Researcher: The target is NADPH-dependent 7-cyano-7-deazaguanine reductase: MSVTDVSGLSQLGTKVDTPESPEKAVLEKVPNGNAGTDYVVRFTAPEFTSLCPMTGQPDFAHIVIDYIPGDFLVESKSLKLFLQSFRNHGAFHEDCSVYIAKRLVELLQPKWLRIGAYWYPRGGIPIDVFWQTGAAPEGVWLPDQGVAPYRGRG

The starting design is an 85-residue minibinder: QVFRFKLDPKGTPVSAYEDGVVVYVWKMNGKYHVFIVDQDTQRHAEYTLDDSSNYEEVFIIIDKKRGIVIVILKKGDREFTRTFN

Folding the sequences together gives this model.
Amino acid sequence: MSVTDVSGLSQLGTKVDTPESPEKAVLEKVPNGNAGTDYVVRFTAPEFTSLCPMTGQPDFAHIVIDYIPGDFLVESKSLKLFLQSFRNHGAFHEDCSVYIAKRLVELLQPKWLRIGAYWYPRGGIPIDVFWQTGAAPEGVWLPDQGVAPYRGRG
Amino acid sequence: QVFRFKLDPKGTPVSAYEDGVVVYVWKMNGKYHVFIVDQDTQRHAEYTLDDSSNYEEVFIIIDKKRGIVIVILKKGDREFTRTFN
Repeated sequence: MSVTDVSGLSQLGTKVDTPESPEKAVLEKVPNGNAGTDYVVRFTAPEFTSLCPMTGQPDFAHIVIDYIPGDFLVESKSLKLFLQSFRNHGAFHEDCSVYIAKRLVELLQPKWLRIGAYWYPRGGIPIDVFWQTGAAPEGVWLPDQGVAPYRGRG
Repeated sequence: QVFRFKLDPKGTPVSAYEDGVVVYVWKMNGKYHVFIVDQDTQRHAEYTLDDSSNYEEVFIIIDKKRGIVIVILKKGDREFTRTFN
């Protein structure tokens, strides 16, 4: 049974805890093996969480990021940990959303990138934040981000 | 599917996602809160739970087929359960 089953996971286990803050998070990149082809990569983070800087209450968002890679792709586990690092980070919706996008641009230097951050209204006004690196791309298929409009509790 | 999380003393939110439904659970000012979002419709609701005991674990069950969410808070033998539609 089972003592042996645990040993390999615990001994040199470098399970990475969520970074304390976005500034401490390490985003990683991998080479794009299809750099000669323009295509869109989409990330969806449906359970994003940060803190309201004024009240300390959590804020929740659905985040969609689209990019056309240059030489690099973002490594998905590092992206997950980066996004999780905002759970204890106080920032206005606008600042948080733009920061995420700019960190990815800095890392990846993509041909094009956009973020759609759809913040859930917790007793307030729904706020969406949209940012992109430049003019909308031509010659690629860029799907709608597919986020339904808010209807409340209806 | 059953999602299980440890709850930290700061009340940091935990979340579960399945079939377009997101469930957040956190503690603030002595009370547990649950926020549920249906991503397909953007319908959402927030609830404050009646029990103010300190719990160490939460189990979240999302059953989209039946249209329910179950949140179970546990500490040792102590348990609080609430079902949402």

How does it sit?

Modeller: It lays its strands against the target's strands and loops. Binder Tyr24, Trp26 and Phe35 gather around target Phe60, binder Ser15, Tyr17 and Val22 meet target Glu47, and binder Glu46 forms a salt bridge with target Arg122. All structures and outcomes here are computed predictions, not measurements.

Researcher: Binder Tyr24 touches target Glu47 and Phe60 and hydrogen-bonds to the backbone of Glu47 and Phe48, while binder Arg43 bonds to the backbone of target Gly154. What does Y24R/R43L do?

Modeller: It ranks far worse, and the binder cannot be placed reliably. Putting a charge where a ring meets target Phe60 may be responsible, but this variant cannot separate the two replacements.

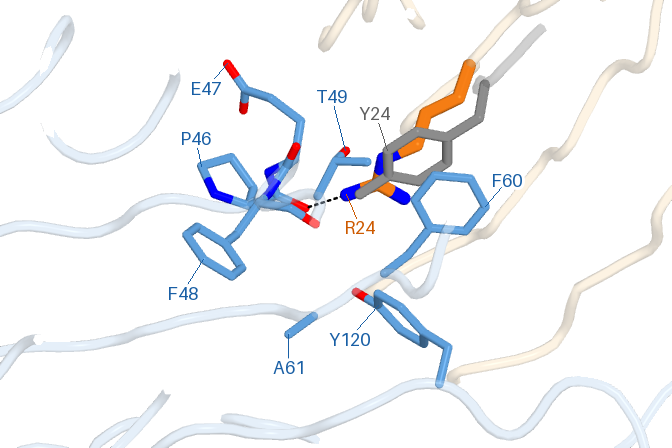
Y24R is shown near target Glu47, Phe48 and Phe60, with the old side chain gray, the new one orange and target residues blue. The close-ups each come from a single predicted structure, whose polar contacts are dashed; some don't hold up in repeat predictions, and the text doesn't count them.

Researcher: Binder Gln42 rests against target Ala148 and Pro149. What about Q42R?

Modeller: Predicted binding is about the same. The arginine reaches more of the target, adding a salt bridge with Asp128 and a hydrogen bond to the Ala148 backbone. The cost of ordering and desolvating a long, charged side chain may offset those gains.

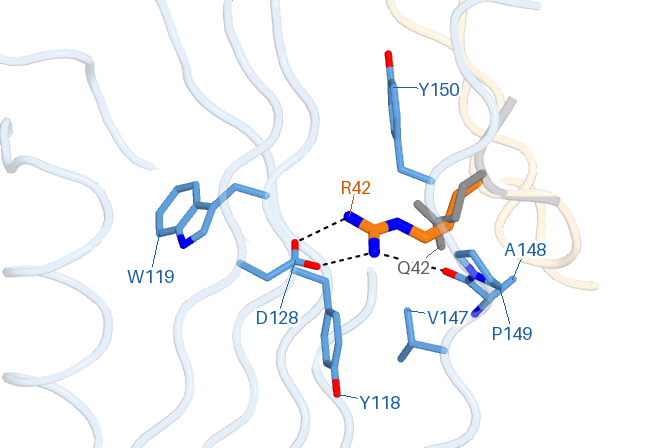
Q42R is shown with target Asp128, Ala148 and Pro149.

Researcher: And T41D, at a binder loop residue that only grazes target Arg151?

Modeller: The ranking hardly moves. The aspartate finds no lasting partner, so a nearby opposite charge seems insufficient.

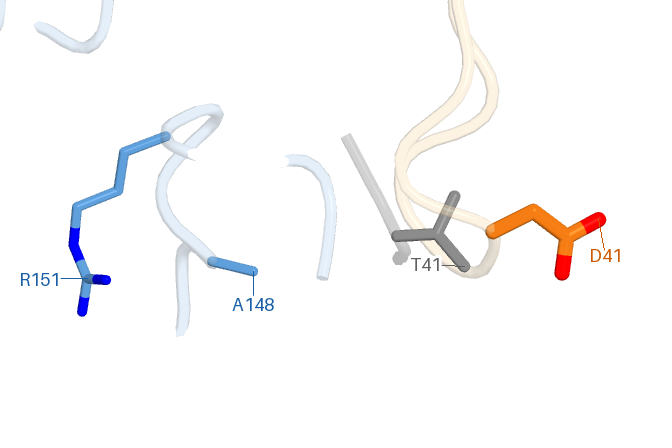
T41D is shown with target Ala148 and Arg151.

Researcher: Binder Phe35, on the fourth strand, lies against target Phe60, Tyr120 and Arg122. How does F35Q fare?

Modeller: It is predicted to bind more weakly. Glutamine keeps only the Phe60 contact, probably because a narrow, polar side chain cannot cover this largely aromatic patch as a ring does.

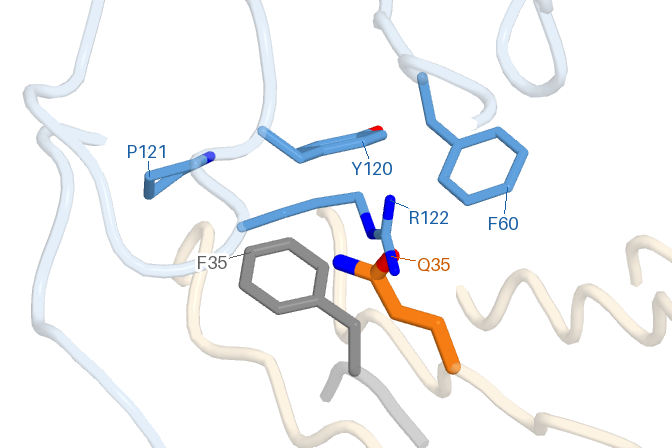
F35Q is shown among target Phe60, Tyr120 and Arg122.

Researcher: What if Q42I replaces the binder glutamine beside target Ala148 and Pro149?

Modeller: The predicted effect is neutral. Isoleucine touches target Ala148 and Tyr150, while binder Gln39 loses its hydrogen bond to the backbone of target Pro46. Position 42 appears to accept quite different chemistries.

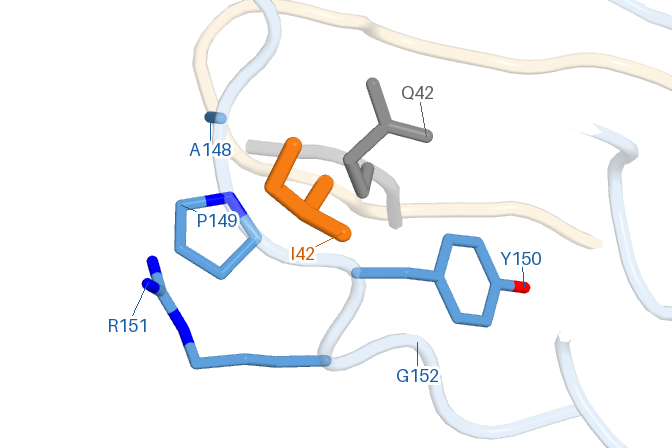
Q42I is shown near target Ala148 and Tyr150, with the old binder laid onto the new pose.

Researcher: Binder Asp40, in a loop, just brushes target Ala148. Does D40N matter?

Modeller: It ranks level with the start. Asparagine makes the same faint contact, and a backbone hydrogen bond appears between binder His44 and target Gly154. The charge at position 40 seems dispensable.

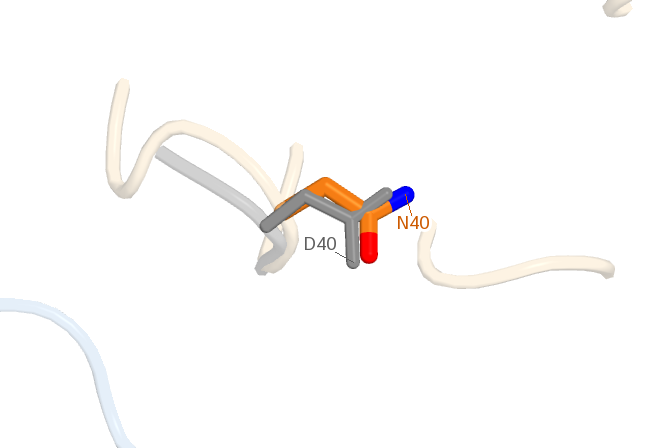
D40N is shown with no target residue close enough to draw.

Researcher: F35Y adds a hydroxyl to the binder ring that meets target Phe60, Tyr120 and Arg122. What is the effect?

Modeller: It is expected neither to help nor to hurt. Tyrosine keeps those contacts and bonds to the backbone of target Pro121, but the binder shifts and its Gln39 loses the bond to target Pro46. Taken with F35Q, this suggests that the ring is what matters.

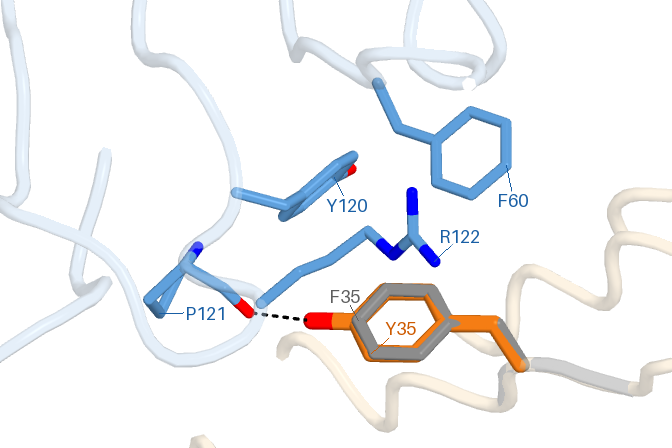
F35Y is shown among target Phe60, Tyr120, Pro121 and Arg122, with the old binder laid onto the new pose.

Researcher: R43N changes the binder arginine that bonds to the backbone of target Gly154. What happens?

Modeller: Predicted binding is essentially unchanged. Asparagine has no persistent target contact, which suggests that the bond contributes little.

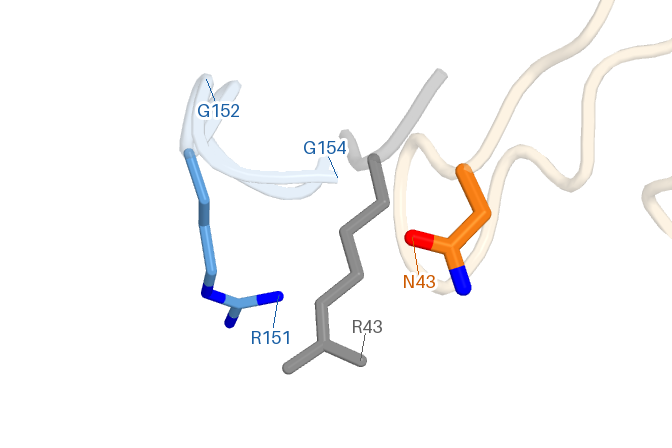
R43N is shown with target Arg151, Gly152 and Gly154.

Researcher: What about G67N, on the binder's seventh strand, where glycine has no regular contact with the target?

Modeller: It makes no appreciable difference to the ranking. Asparagine also stays out of the interface. The start remains the best design so far.

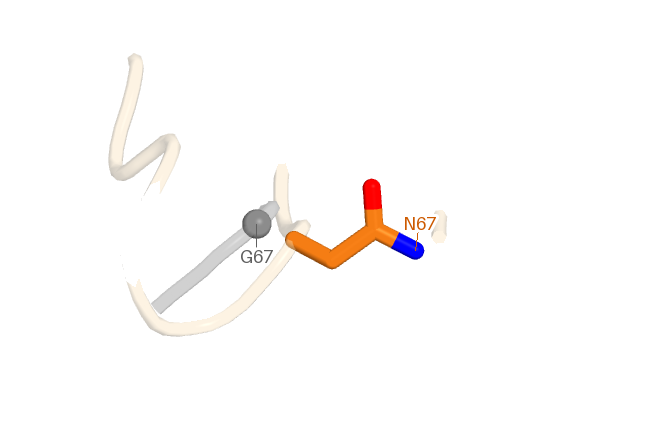
G67N is shown with no target residue within drawing range.

Researcher: Y24R/D40A changes the binder tyrosine against target Glu47, Phe48 and Phe60, and the aspartate skimming target Ala148. How does it rank?

Modeller: Far worse, with no dependable bound arrangement. Both variants containing Y24R fare badly, while other replacements at positions 40 and 43 are tolerated. That points to binder Arg24, although neither variant isolates it.

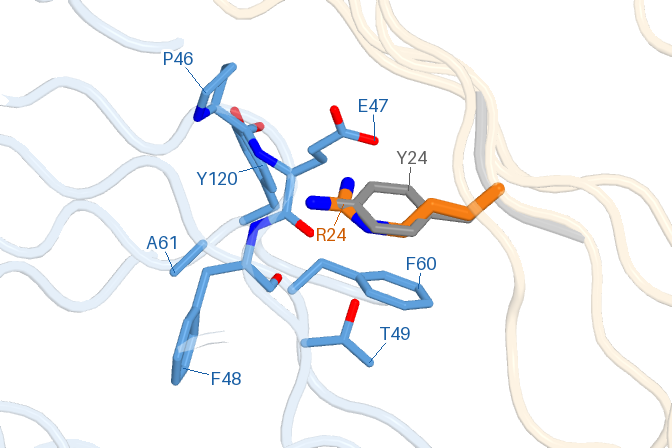
Y24R is shown near target Glu47, Phe48 and Phe60, with the variant laid onto the earlier design's pose.

Researcher: Y24F removes the hydroxyl from that same tyrosine, on the binder's third strand, which bonds to the backbone of target Glu47 and Phe48. How does it fare?

Modeller: It is predicted to bind more tightly and becomes the best design so far. Phenylalanine still meets target Glu47 and Phe60 and now touches Tyr120. The tyrosine's hydrogen bonds are gone, as is the one from binder Gln39 to target Pro46. Burying a hydroxyl means stripping away its water, and its bonds may not repay that cost here. A preference for a nonpolar ring would also fit both arginine variants.

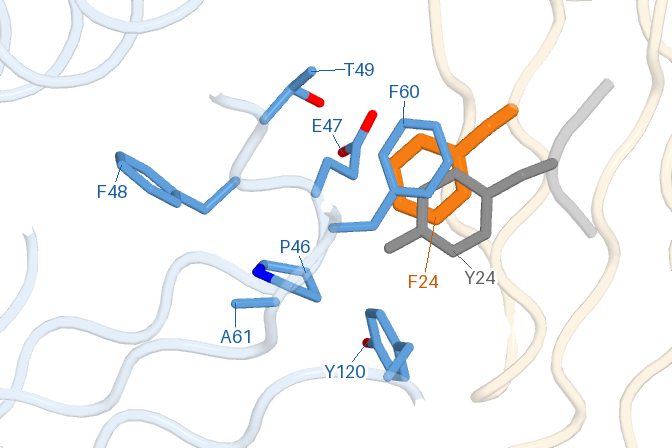
Y24F is shown with target Glu47, Phe48, Phe60 and Tyr120.

Researcher: With Y24F carried forward, what does R4K/H44M do? Binder Arg4, on the first strand, has no settled target contact, and binder His44, on the fifth, leans on target Tyr150.

Modeller: Predicted binding is stronger, and both replacements are kept. Binder Lys4 touches target Leu12, and Met44 reaches target Tyr120 and Pro121 as well as Tyr150. Binder Met28 also picks up target Gly56. A flexible, nonpolar methionine plausibly fits against those rings better than histidine, but the credit cannot be assigned to either replacement alone.

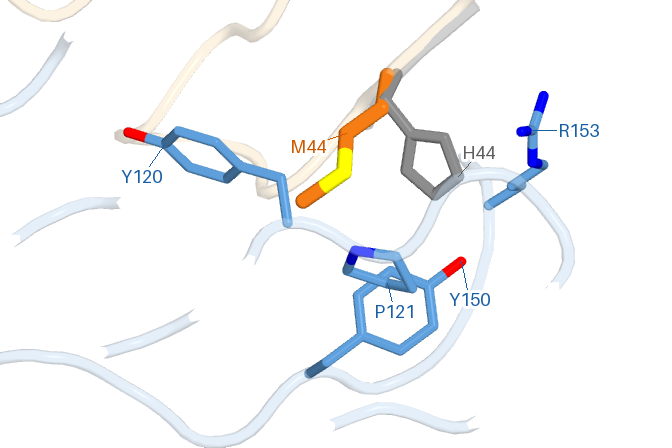
H44M is shown with target Tyr120, Pro121 and Tyr150.

Researcher: Binder Val14, on the second strand, has no consistent partner on the target, and binder Met28 sits against target Gly56 and Gln57. What comes of V14D/M28S?

Modeller: It ranks about even with the best design so far and is not carried forward. The binder moves, its Asp14 forms a salt bridge with target Lys15, and its Ser28 hydrogen-bonds to target Gln57. These polar contacts may simply balance the loss of the methionine's packing, though the separate effects are unknown.

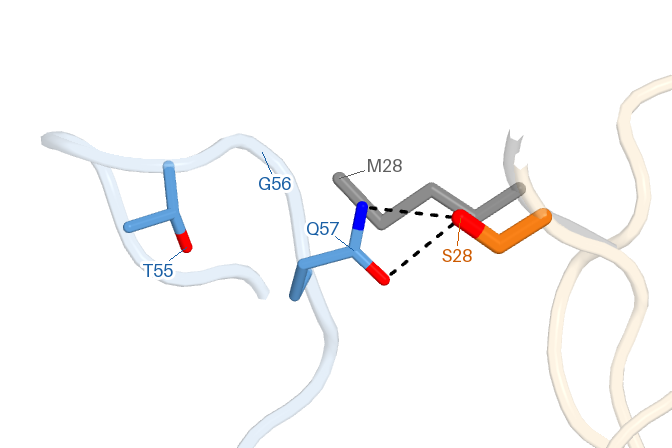
M28S is shown with target Thr55, Gly56 and Gln57.

Researcher: And P13N/Y17N? Binder Pro13, in a loop, rests on target Thr49 and Pro58, while binder Tyr17 lies over target Pro46 and Glu47.

Modeller: The predicted effect is negative. The binder shifts, and its Asn13 gives up the proline's contacts, making only a backbone hydrogen bond to target Arg87. Binder Thr12 loses its packing against that arginine. Binder Asn17 keeps the tyrosine's partners and adds a bond to target Glu47. Losing the proline's rigidity and nonpolar surface could explain the result, but so could losing the tyrosine's broad ring.

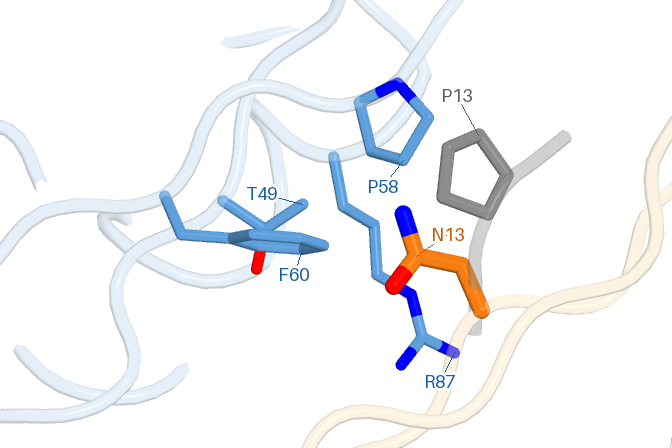
P13N is shown with target Thr49, Pro58, Phe60 and Arg87.

Researcher: Binder Phe5, on the first strand, makes no sustained contact with the target. What about F5H?

Modeller: It ranks better, so it joins the best design so far. Histidine has no sustained target contact either, and binder Ser15 loses a hydrogen bond to target Arg87. The contacts do not explain this gain.

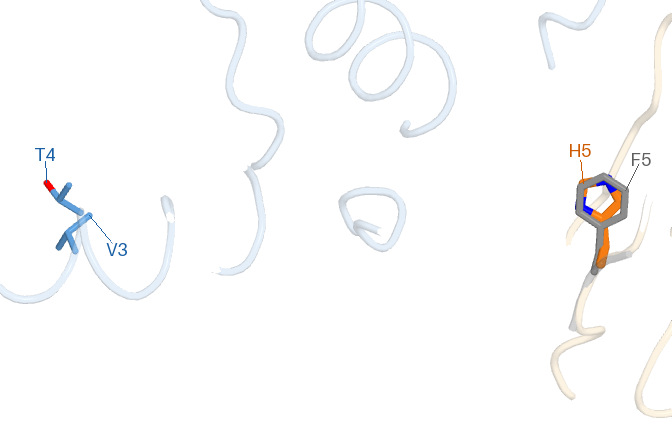
F5H is shown with target Val3 and Thr4.

Researcher: Binder Gln39, in a loop, hydrogen-bonds to target His62 and Tyr120. What does Q39W do?

Modeller: It is expected to hurt, and glutamine stays. Tryptophan lies against target His62, Tyr120 and Val147 and still bonds to Tyr120, but the His62 bond disappears, and binder Val22 loses touch with target Pro46. This spot probably suits a slim amide that can bond to both partners better than a bulky ring.

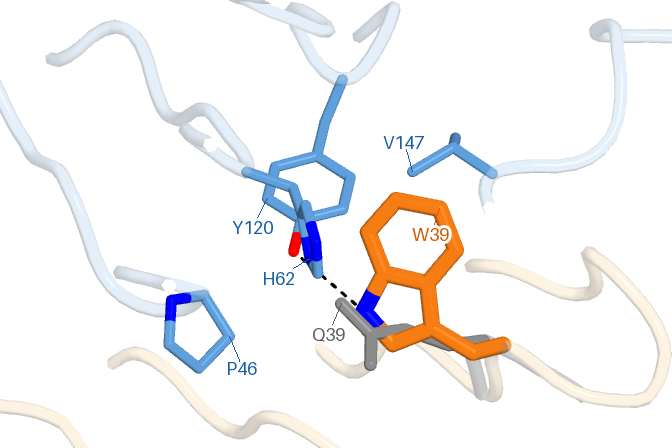
Q39W is shown with target Pro46, His62, Tyr120 and Val147.

Researcher: Which design is best overall?

Modeller: The one carrying R4K/F5H/Y24F/H44M. It ranks far better than the start, and its interface is predicted with confidence. Its sequence is: QVFKHKLDPKGTPVSAYEDGVVVFVWKMNGKYHVFIVDQDTQRMAEYTLDDSSNYEEVFIIIDKKRGIVIVILKKGDREFTRTFN

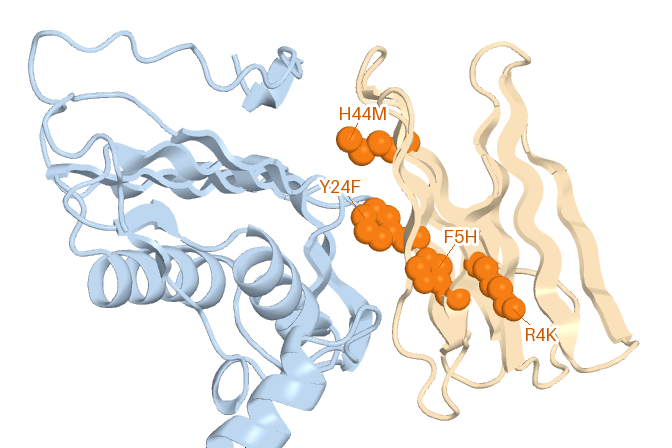
The whole final complex is shown with the target pale blue, the binder pale orange and the side chains that differ from the start as orange spheres.

Researcher: So what does this target want from a binder?

Modeller: The predictions favor a nonpolar, aromatic face over target Phe60 and Tyr120. On the binder, that means phenylalanine at 24 and either phenylalanine or tyrosine at 35, alongside Trp26 and Val37. Met44 extends this face to target Pro121, although its benefit appears only together with Lys4. His5 is favored for reasons the contacts leave open.

Around that core, the predictions favor binder Gln39, bonded to target His62 and Tyr120, and keeping Pro13 and Tyr17 over changing both to asparagine. Binder Ser15 bonds to target Glu47, and binder Glu46 pairs with target Arg122, but like Trp26 and Val37 they are never varied, so their importance is inferred from contacts alone.

The choices to avoid are glutamine at 35, tryptophan at 39 and, most likely, arginine at 24. The single replacements at binder positions 40 to 43 change little, even when they add a salt bridge, so extra contacts at this edge need not make predicted binding stronger.